# Designing a nanobody against the NrdR ATP-cone domain

The target was the ATP-cone domain of the transcriptional repressor NrdR from Thermosipho melanesiensis.

Target sequence: VFVVKKDGKREKFDRAKILNGVMKACEKTNVTLEEIEKLVDDVVNDVQKSGNLEILTLEIGKLVMEKLKKLNGVAYVRFASVYKDFREIDQ

Starting nanobody, numbered sequentially along the chain: QVQLQESGGGLVQAGGSLRLSCAASGITIRNNVLAWYRQTPGKQRERIAIIGDGGNAFYVDSVKGRFTISRDDAKNTMYLQMNSLIPEDTAVYYCNLLGLYRSSDEEFWGRGTQVTVSS

Computed backbone of the complex, before any changes:
């Protein structure tokens, strides 16, 4: 699966990028490693189940935010800031 | 060419401390998420701690508050400080890098370092 950025640039889907962003959002919260890994795995599964060969960066960010909102409100707000940077050139 | 070398294990009494090291070669740890794992006989390898490129760390409940993962990107080395050890911590400990080279990460396991905690 490839990730398509707003400028049309493509890069291979990278679980580590998603993991790192989620970890930053969850800093100094009570979120555990188990919860972070489950969230990231759920995002990866959603991307793979779509069957699409390509997915927009914005769609990945939305999946992450939807799951973070259910997990931890502070992490959700923090990810919105990182999500803005994740969309950097778009804005 | 990627090699991971764990060290610092040994025999220690319950309540004791150990510091594990993991030296990487053939790949930089910089900009990677780093992890420590442990494995007991008959069980799958368990990821117990991770640390991001900015130094933020997360732990499984069973080690939280007792173990501290850290990294030194200049030395291409990561560490696991293990305090208040209990017999249930007895395992072979492994390090790895997450996500950058998915197939390579799965193939690049070191020999591990044995930690044995006696009561």
């Amino acid at each position: 699966v490839f990730v398509v950025k707003k400028d049309g640039k493509r890069e291979k889907f990278d679980r580590a990028k998603i993991l790192n962003g989620v970890m930053k959002a969850c800093e100094k919260t009570n979120v555990t490693l188990e919860e972070i890994e489950k969230l990231v795995d759920d995002v990866v599964n959603d991307v793979q189940k779509s069957g699409n060969l390509e997915i927009l960066t914005l769609e990945i960010g939305k999946l992450v935010m939807e799951k973070l909102k259910k997990l931890n409100g502070v992490a959700y707000v923090r990810f919105a800031s990182v999500y803005k940077d994740f969309r950097e050139i778009d804005q | 060419q990627v090699q991971l070398q764990e060290s610092g294990g040994g025999l220690v009494q319950a309540g004791g401390s150990l510091r594990l090291s993991c030296a990487a070669s053939g790949i930089t740890i910089r900009n990677n998420v780093l992890a420590w794992y442990r494995q007991t006989p008959g069980k799958q390898r368990e990821r117990i701690a991770i640390i991001g490129d900015g130094g933020n760390a997360f732990y499984v409940d069973s080690v939280k508050g007792r173990f501290t993962i850290s990294r030194d990107d200049a030395k291409n080395t990561m560490y696991l400080q293990m305090n208040s050890l209990i017999p249930e911590d007895t395992a072979v400990y492994y390090c790895n890098l997450l996500g950058l080279y998915r197939s390579s990460d799965e193939e690049f396991w070191g020999r591990g370092t044995q930690v044995t905690v006696s009561s």

All structures and changes in binding described here were computed, and none was checked by experiment.

## Design 1: N56Q

The CDR2 replacement N56Q raised predicted affinity. N56 had lain against target M23 and E27 and hydrogen-bonded to the M23 backbone. Glutamine lost that bond but kept both neighbours and also reached target K24, so its extra length probably suited this helical surface. This design became the running best.

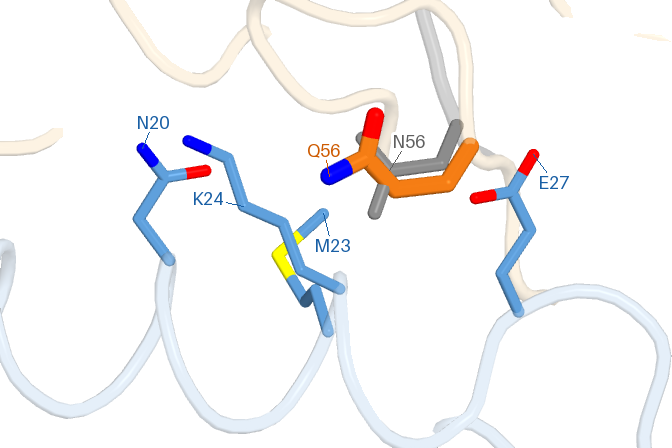
N56Q beside target N20, M23, K24 and E27, with the old side chain gray, the new one orange and the target residues blue. Throughout, dashed lines are the polar contacts of just the one model drawn; only those that persist from model to model count as bonds in the text.

## Design 2: F58I

F58I, in CDR2, was predicted to be strongly deleterious. F58 had rested on a hydrophobic patch formed by target M23, C26, L33 and I36, and with isoleucine the complex could not be modelled reliably. A smaller, branched side chain presumably could not cover the patch as the flat ring did. F58 was retained.

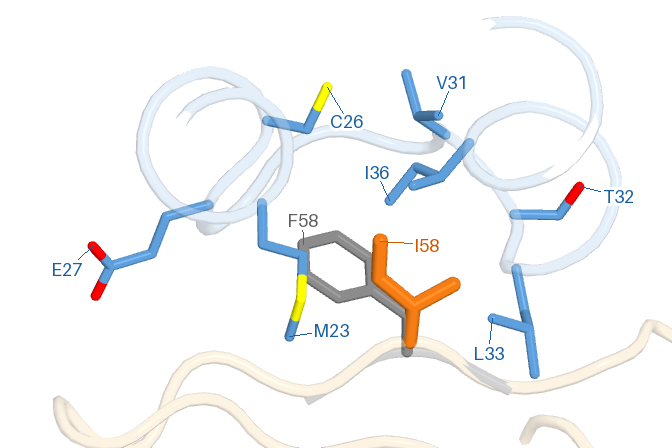
F58I overlaid on the earlier pose, with target M23, C26, E27, V31, T32, L33 and I36.

## Design 3: I51N

With I51N in CDR2, predicted affinity was lower than for the running best. Both side chains only grazed target M23, so the contacts did not explain the loss. Isoleucine may have served the nanobody's own hydrophobic packing, a role that a polar amide fills poorly. The replacement was dropped.

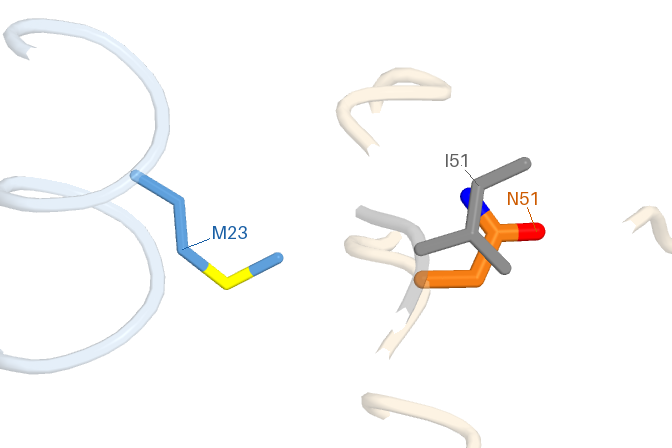
I51N near target M23.

## Design 4: G52L

Predicted affinity fell sharply with the CDR2 replacement G52L. Glycine had sat just within reach of target N20 and M23, whereas the leucine variant had no dependable binding geometry. There may have been no room for a bulky side chain, or the loop may have needed glycine's backbone freedom. G52 stayed.

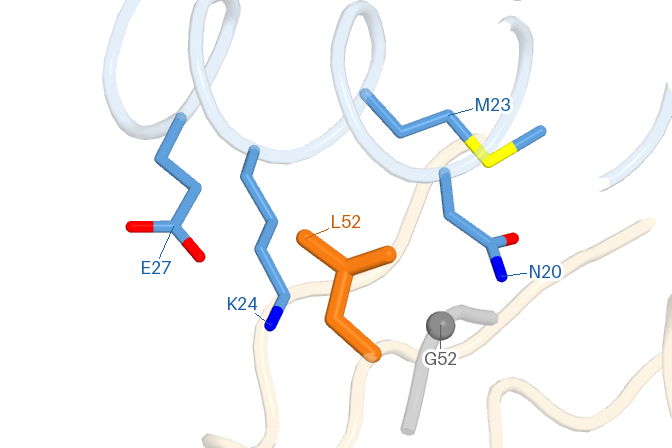
G52L with target N20, M23, K24 and E27.

## Design 5: L98R

L98R, in CDR3, was predicted to be neutral. Leucine had lightly brushed target A16 and L19, while arginine settled against A16. Elsewhere, binder I50 gained contact with target L19 and binder L100 with target N20, but binder V33 lost target M23. These shifts apparently balanced, and the running best was unchanged.

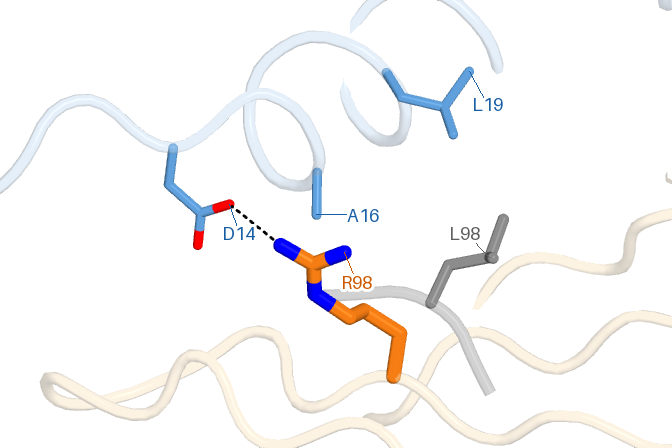
L98R near target D14, A16 and L19.

## Design 6: I50L

The CDR2 replacement I50L left predicted affinity about the same. Leucine preserved isoleucine's contacts with target M23 and L33 and added L19. Either hydrophobic isomer seemed to suit this surface, and the added contact brought no clear benefit. I50 was kept.

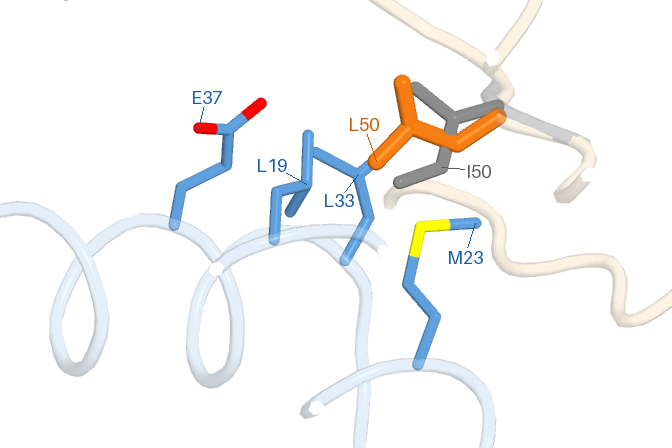
I50L with target L19, M23, L33 and E37.

## Design 7: R102I

Predicted affinity was much lower with R102I in CDR3. Arginine had made no persistent contact with the target, yet the isoleucine variant could not be placed with confidence. No lost contact accounted for this, although a branched hydrophobic residue might have altered the loop's shape. The replacement was discarded.

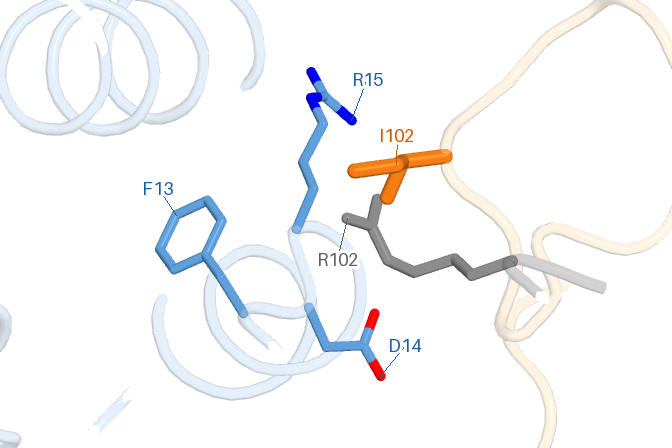
R102I overlaid on the earlier pose, with target F13, D14 and R15.

## Design 8: I51K

I51K, in CDR2, proved strongly deleterious in the prediction. Isoleucine had been only marginally in touch with target M23, but lysine left the binding orientation uncertain. Together with I51N, this suggested a structural role for I51 that tolerated a polar group poorly and a charged one still less. Isoleucine remained.

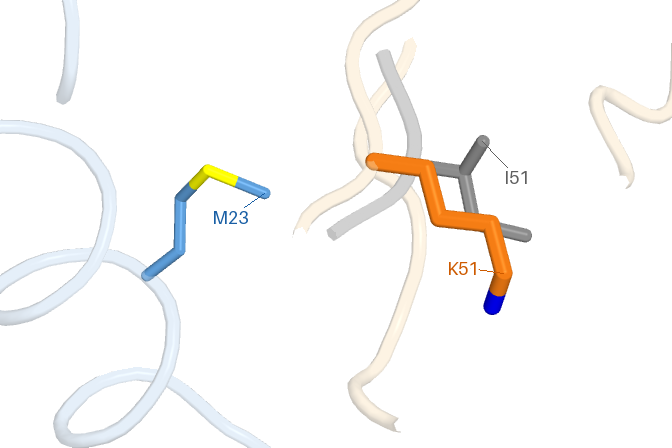
I51K near target M23.

## Design 9: V33I

The CDR1 replacement V33I gave much higher predicted affinity. In the running best, valine had contacted target L19, N20 and M23; isoleucine kept L19 and N20 but lost M23. The new contacts appeared elsewhere, as binder R47 met target L33, binder I50 met target L19 and binder L98 met target A16. The slightly larger side chain may therefore have improved the seating of the whole interface. This design became the running best, carrying N56Q and V33I.

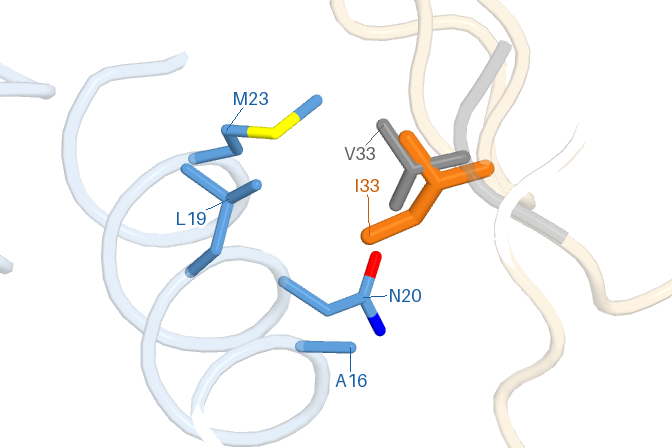
V33I with target A16, L19, N20 and M23.

## Design 10: D53S

D53S, in CDR2, lowered predicted affinity. Aspartate had formed a salt bridge with target K24, whereas the short, uncharged serine made no lasting contact. Binder I33 gained target M23, but binder I50 lost target L19, and binder L98 and L100 both lost target A16. The charge pair had probably helped hold the nanobody in position, and D53 was retained.

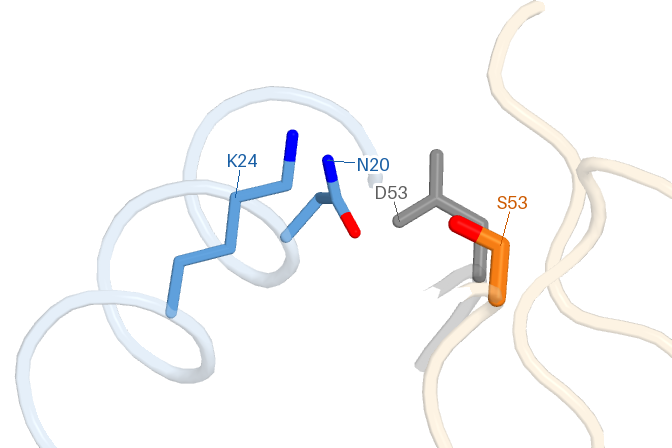
D53S beside target N20 and K24.

## Design 11: F58M

A large drop in predicted affinity followed the CDR2 replacement F58M. Phenylalanine had covered target M23, C26, L33 and I36, and methionine gave no trustworthy model of the complex. Since both a branched and a flexible hydrophobic residue had fared badly here, the patch seemed to need the breadth and rigidity of the ring. F58 again stayed.

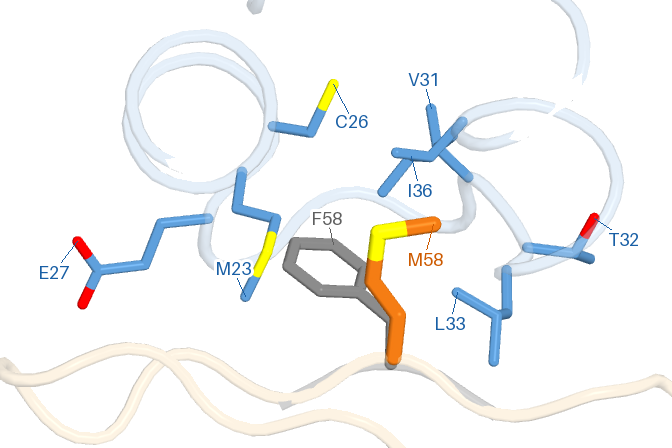
F58M overlaid on the earlier pose, with target M23, C26, E27, V31, T32, L33 and I36.

## Design 12: G99R

G99R, in CDR3, made little difference to predicted affinity. Glycine had skimmed target D14 and A16, while arginine found no stable partner, and binder L100 lost contact with target K17. The new side chain probably pointed into solvent, where its charge gained nothing. It was not carried forward.

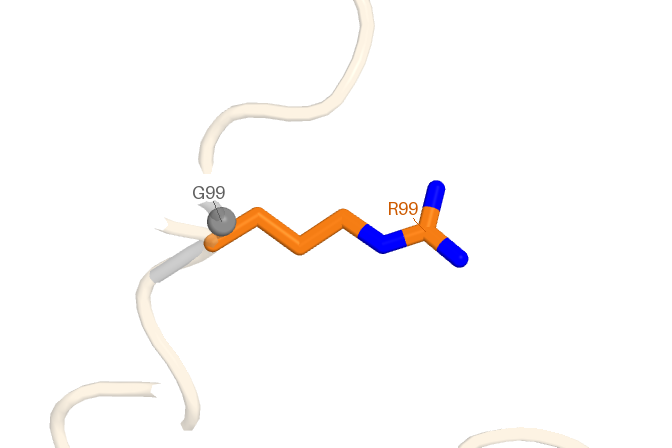
G99R, with no target residue close enough to be drawn.

## Design 13: D105S

The CDR3 replacement D105S was predicted to be beneficial. Aspartate had made no consistent target contact, but serine hydrogen-bonded to target D14 through both side chain and backbone. The backbones of binder Y101 and R102 also gained hydrogen bonds to target K17. Binder I33 regained target M23, although binder I33 and I50 lost target L19 and binder Q56 lost target K24.

Exchanging a negative charge for a hydroxyl plausibly relieved repulsion from target D14 and let the loop approach. D105S joined N56Q and V33I in the running best.

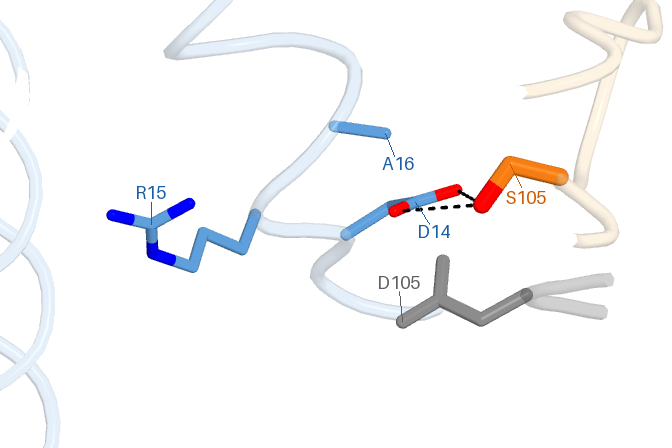
D105S with target D14, R15 and A16.

## Design 14: S104V

Predicted affinity was essentially unchanged by S104V in CDR3. Serine and valine alike made only glancing contact with target D14 and K17, suggesting that the hydroxyl mattered little at this peripheral position. The running best kept S104.

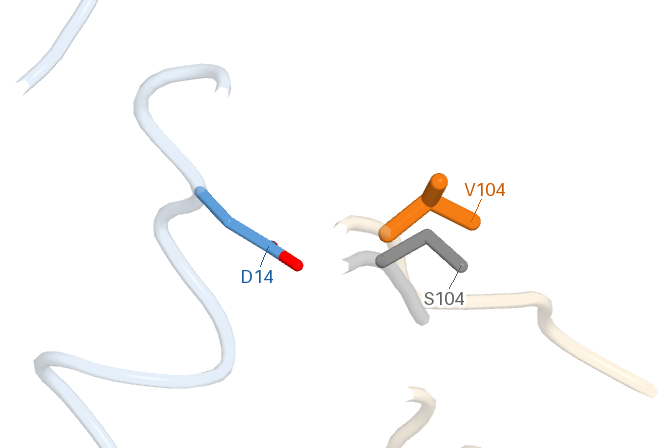
S104V near target D14.

## Design 15: Y101F

Y101F, in CDR3, was neutral in the prediction. Both residues hydrogen-bonded to target K17 through their backbone, an interaction that did not require the tyrosine hydroxyl. The replacement was not adopted.

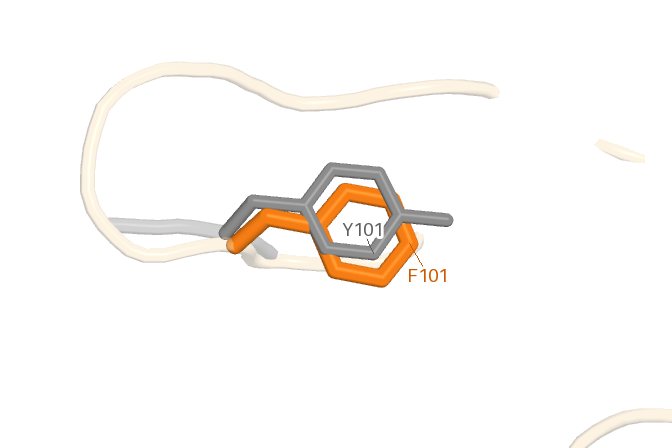
Y101F, with no target residue close enough to be drawn.

## Design 16: S103Q

With S103Q in CDR3, predicted affinity held roughly level. Serine had lain at the fringe of target E11 and K17, and the longer glutamine leaned on E11. This contact formed no hydrogen bond and was perhaps too exposed to contribute much. S103 was kept.

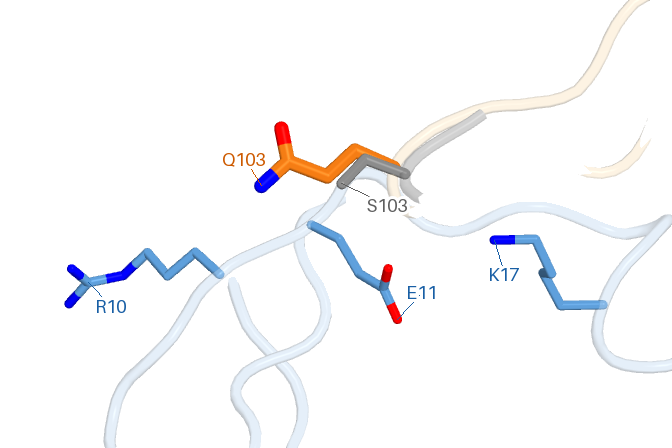
S103Q with target R10, E11 and K17.

## The overall best design

Design 13, combining V33I, N56Q and D105S, was the best overall. Its interface was modelled with confidence, and its predicted affinity was much higher than that of the starting nanobody.

Final sequence: QVQLQESGGGLVQAGGSLRLSCAASGITIRNNILAWYRQTPGKQRERIAIIGDGGQAFYVDSVKGRFTISRDDAKNTMYLQMNSLIPEDTAVYYCNLLGLYRSSSEEFWGRGTQVTVSS

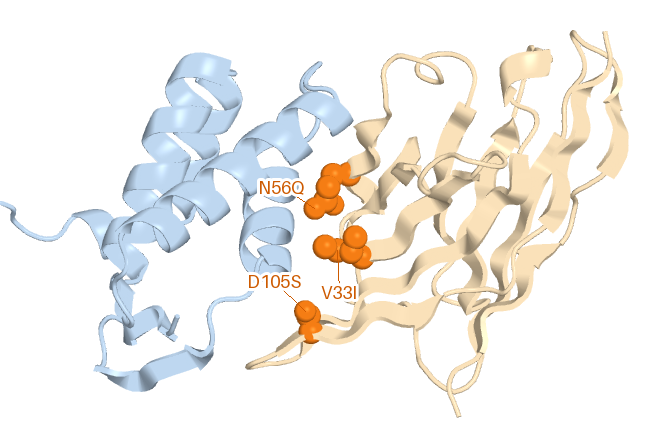
The whole final complex, with the target pale blue, the binder pale orange and the side chains that differ from the start as orange spheres.

## What this target wants from a binder

The predictions favored hydrophobic cover for the helical patch of target M23, C26, L33 and I36, provided by the ring of binder F58 and by isoleucine or leucine at binder position 50. Beside target N20 and M23, isoleucine was much preferred to valine at binder position 33. Nearby framework residues included R47, in a salt bridge with target E37, and V60, against target L33 and E34, but neither was varied.

Around this core, the predictions favored glutamine at binder position 56, an acidic residue at 53 opposite target K24, and serine at 105 to hydrogen-bond with target D14. The CDR3 backbone engaged target K17, while the replacements tried at binder positions 98, 99, 101, 103 and 104 changed little.

The changes to avoid in the binder, according to the predictions, were aliphatic substitutes for F58, bulk at G52, polar or charged residues at I51, loss of the D53 charge and isoleucine at R102. Binder I51, G52 and R102 had little or no target contact when they were varied, so sparse contact alone did not mark a position as safe to replace.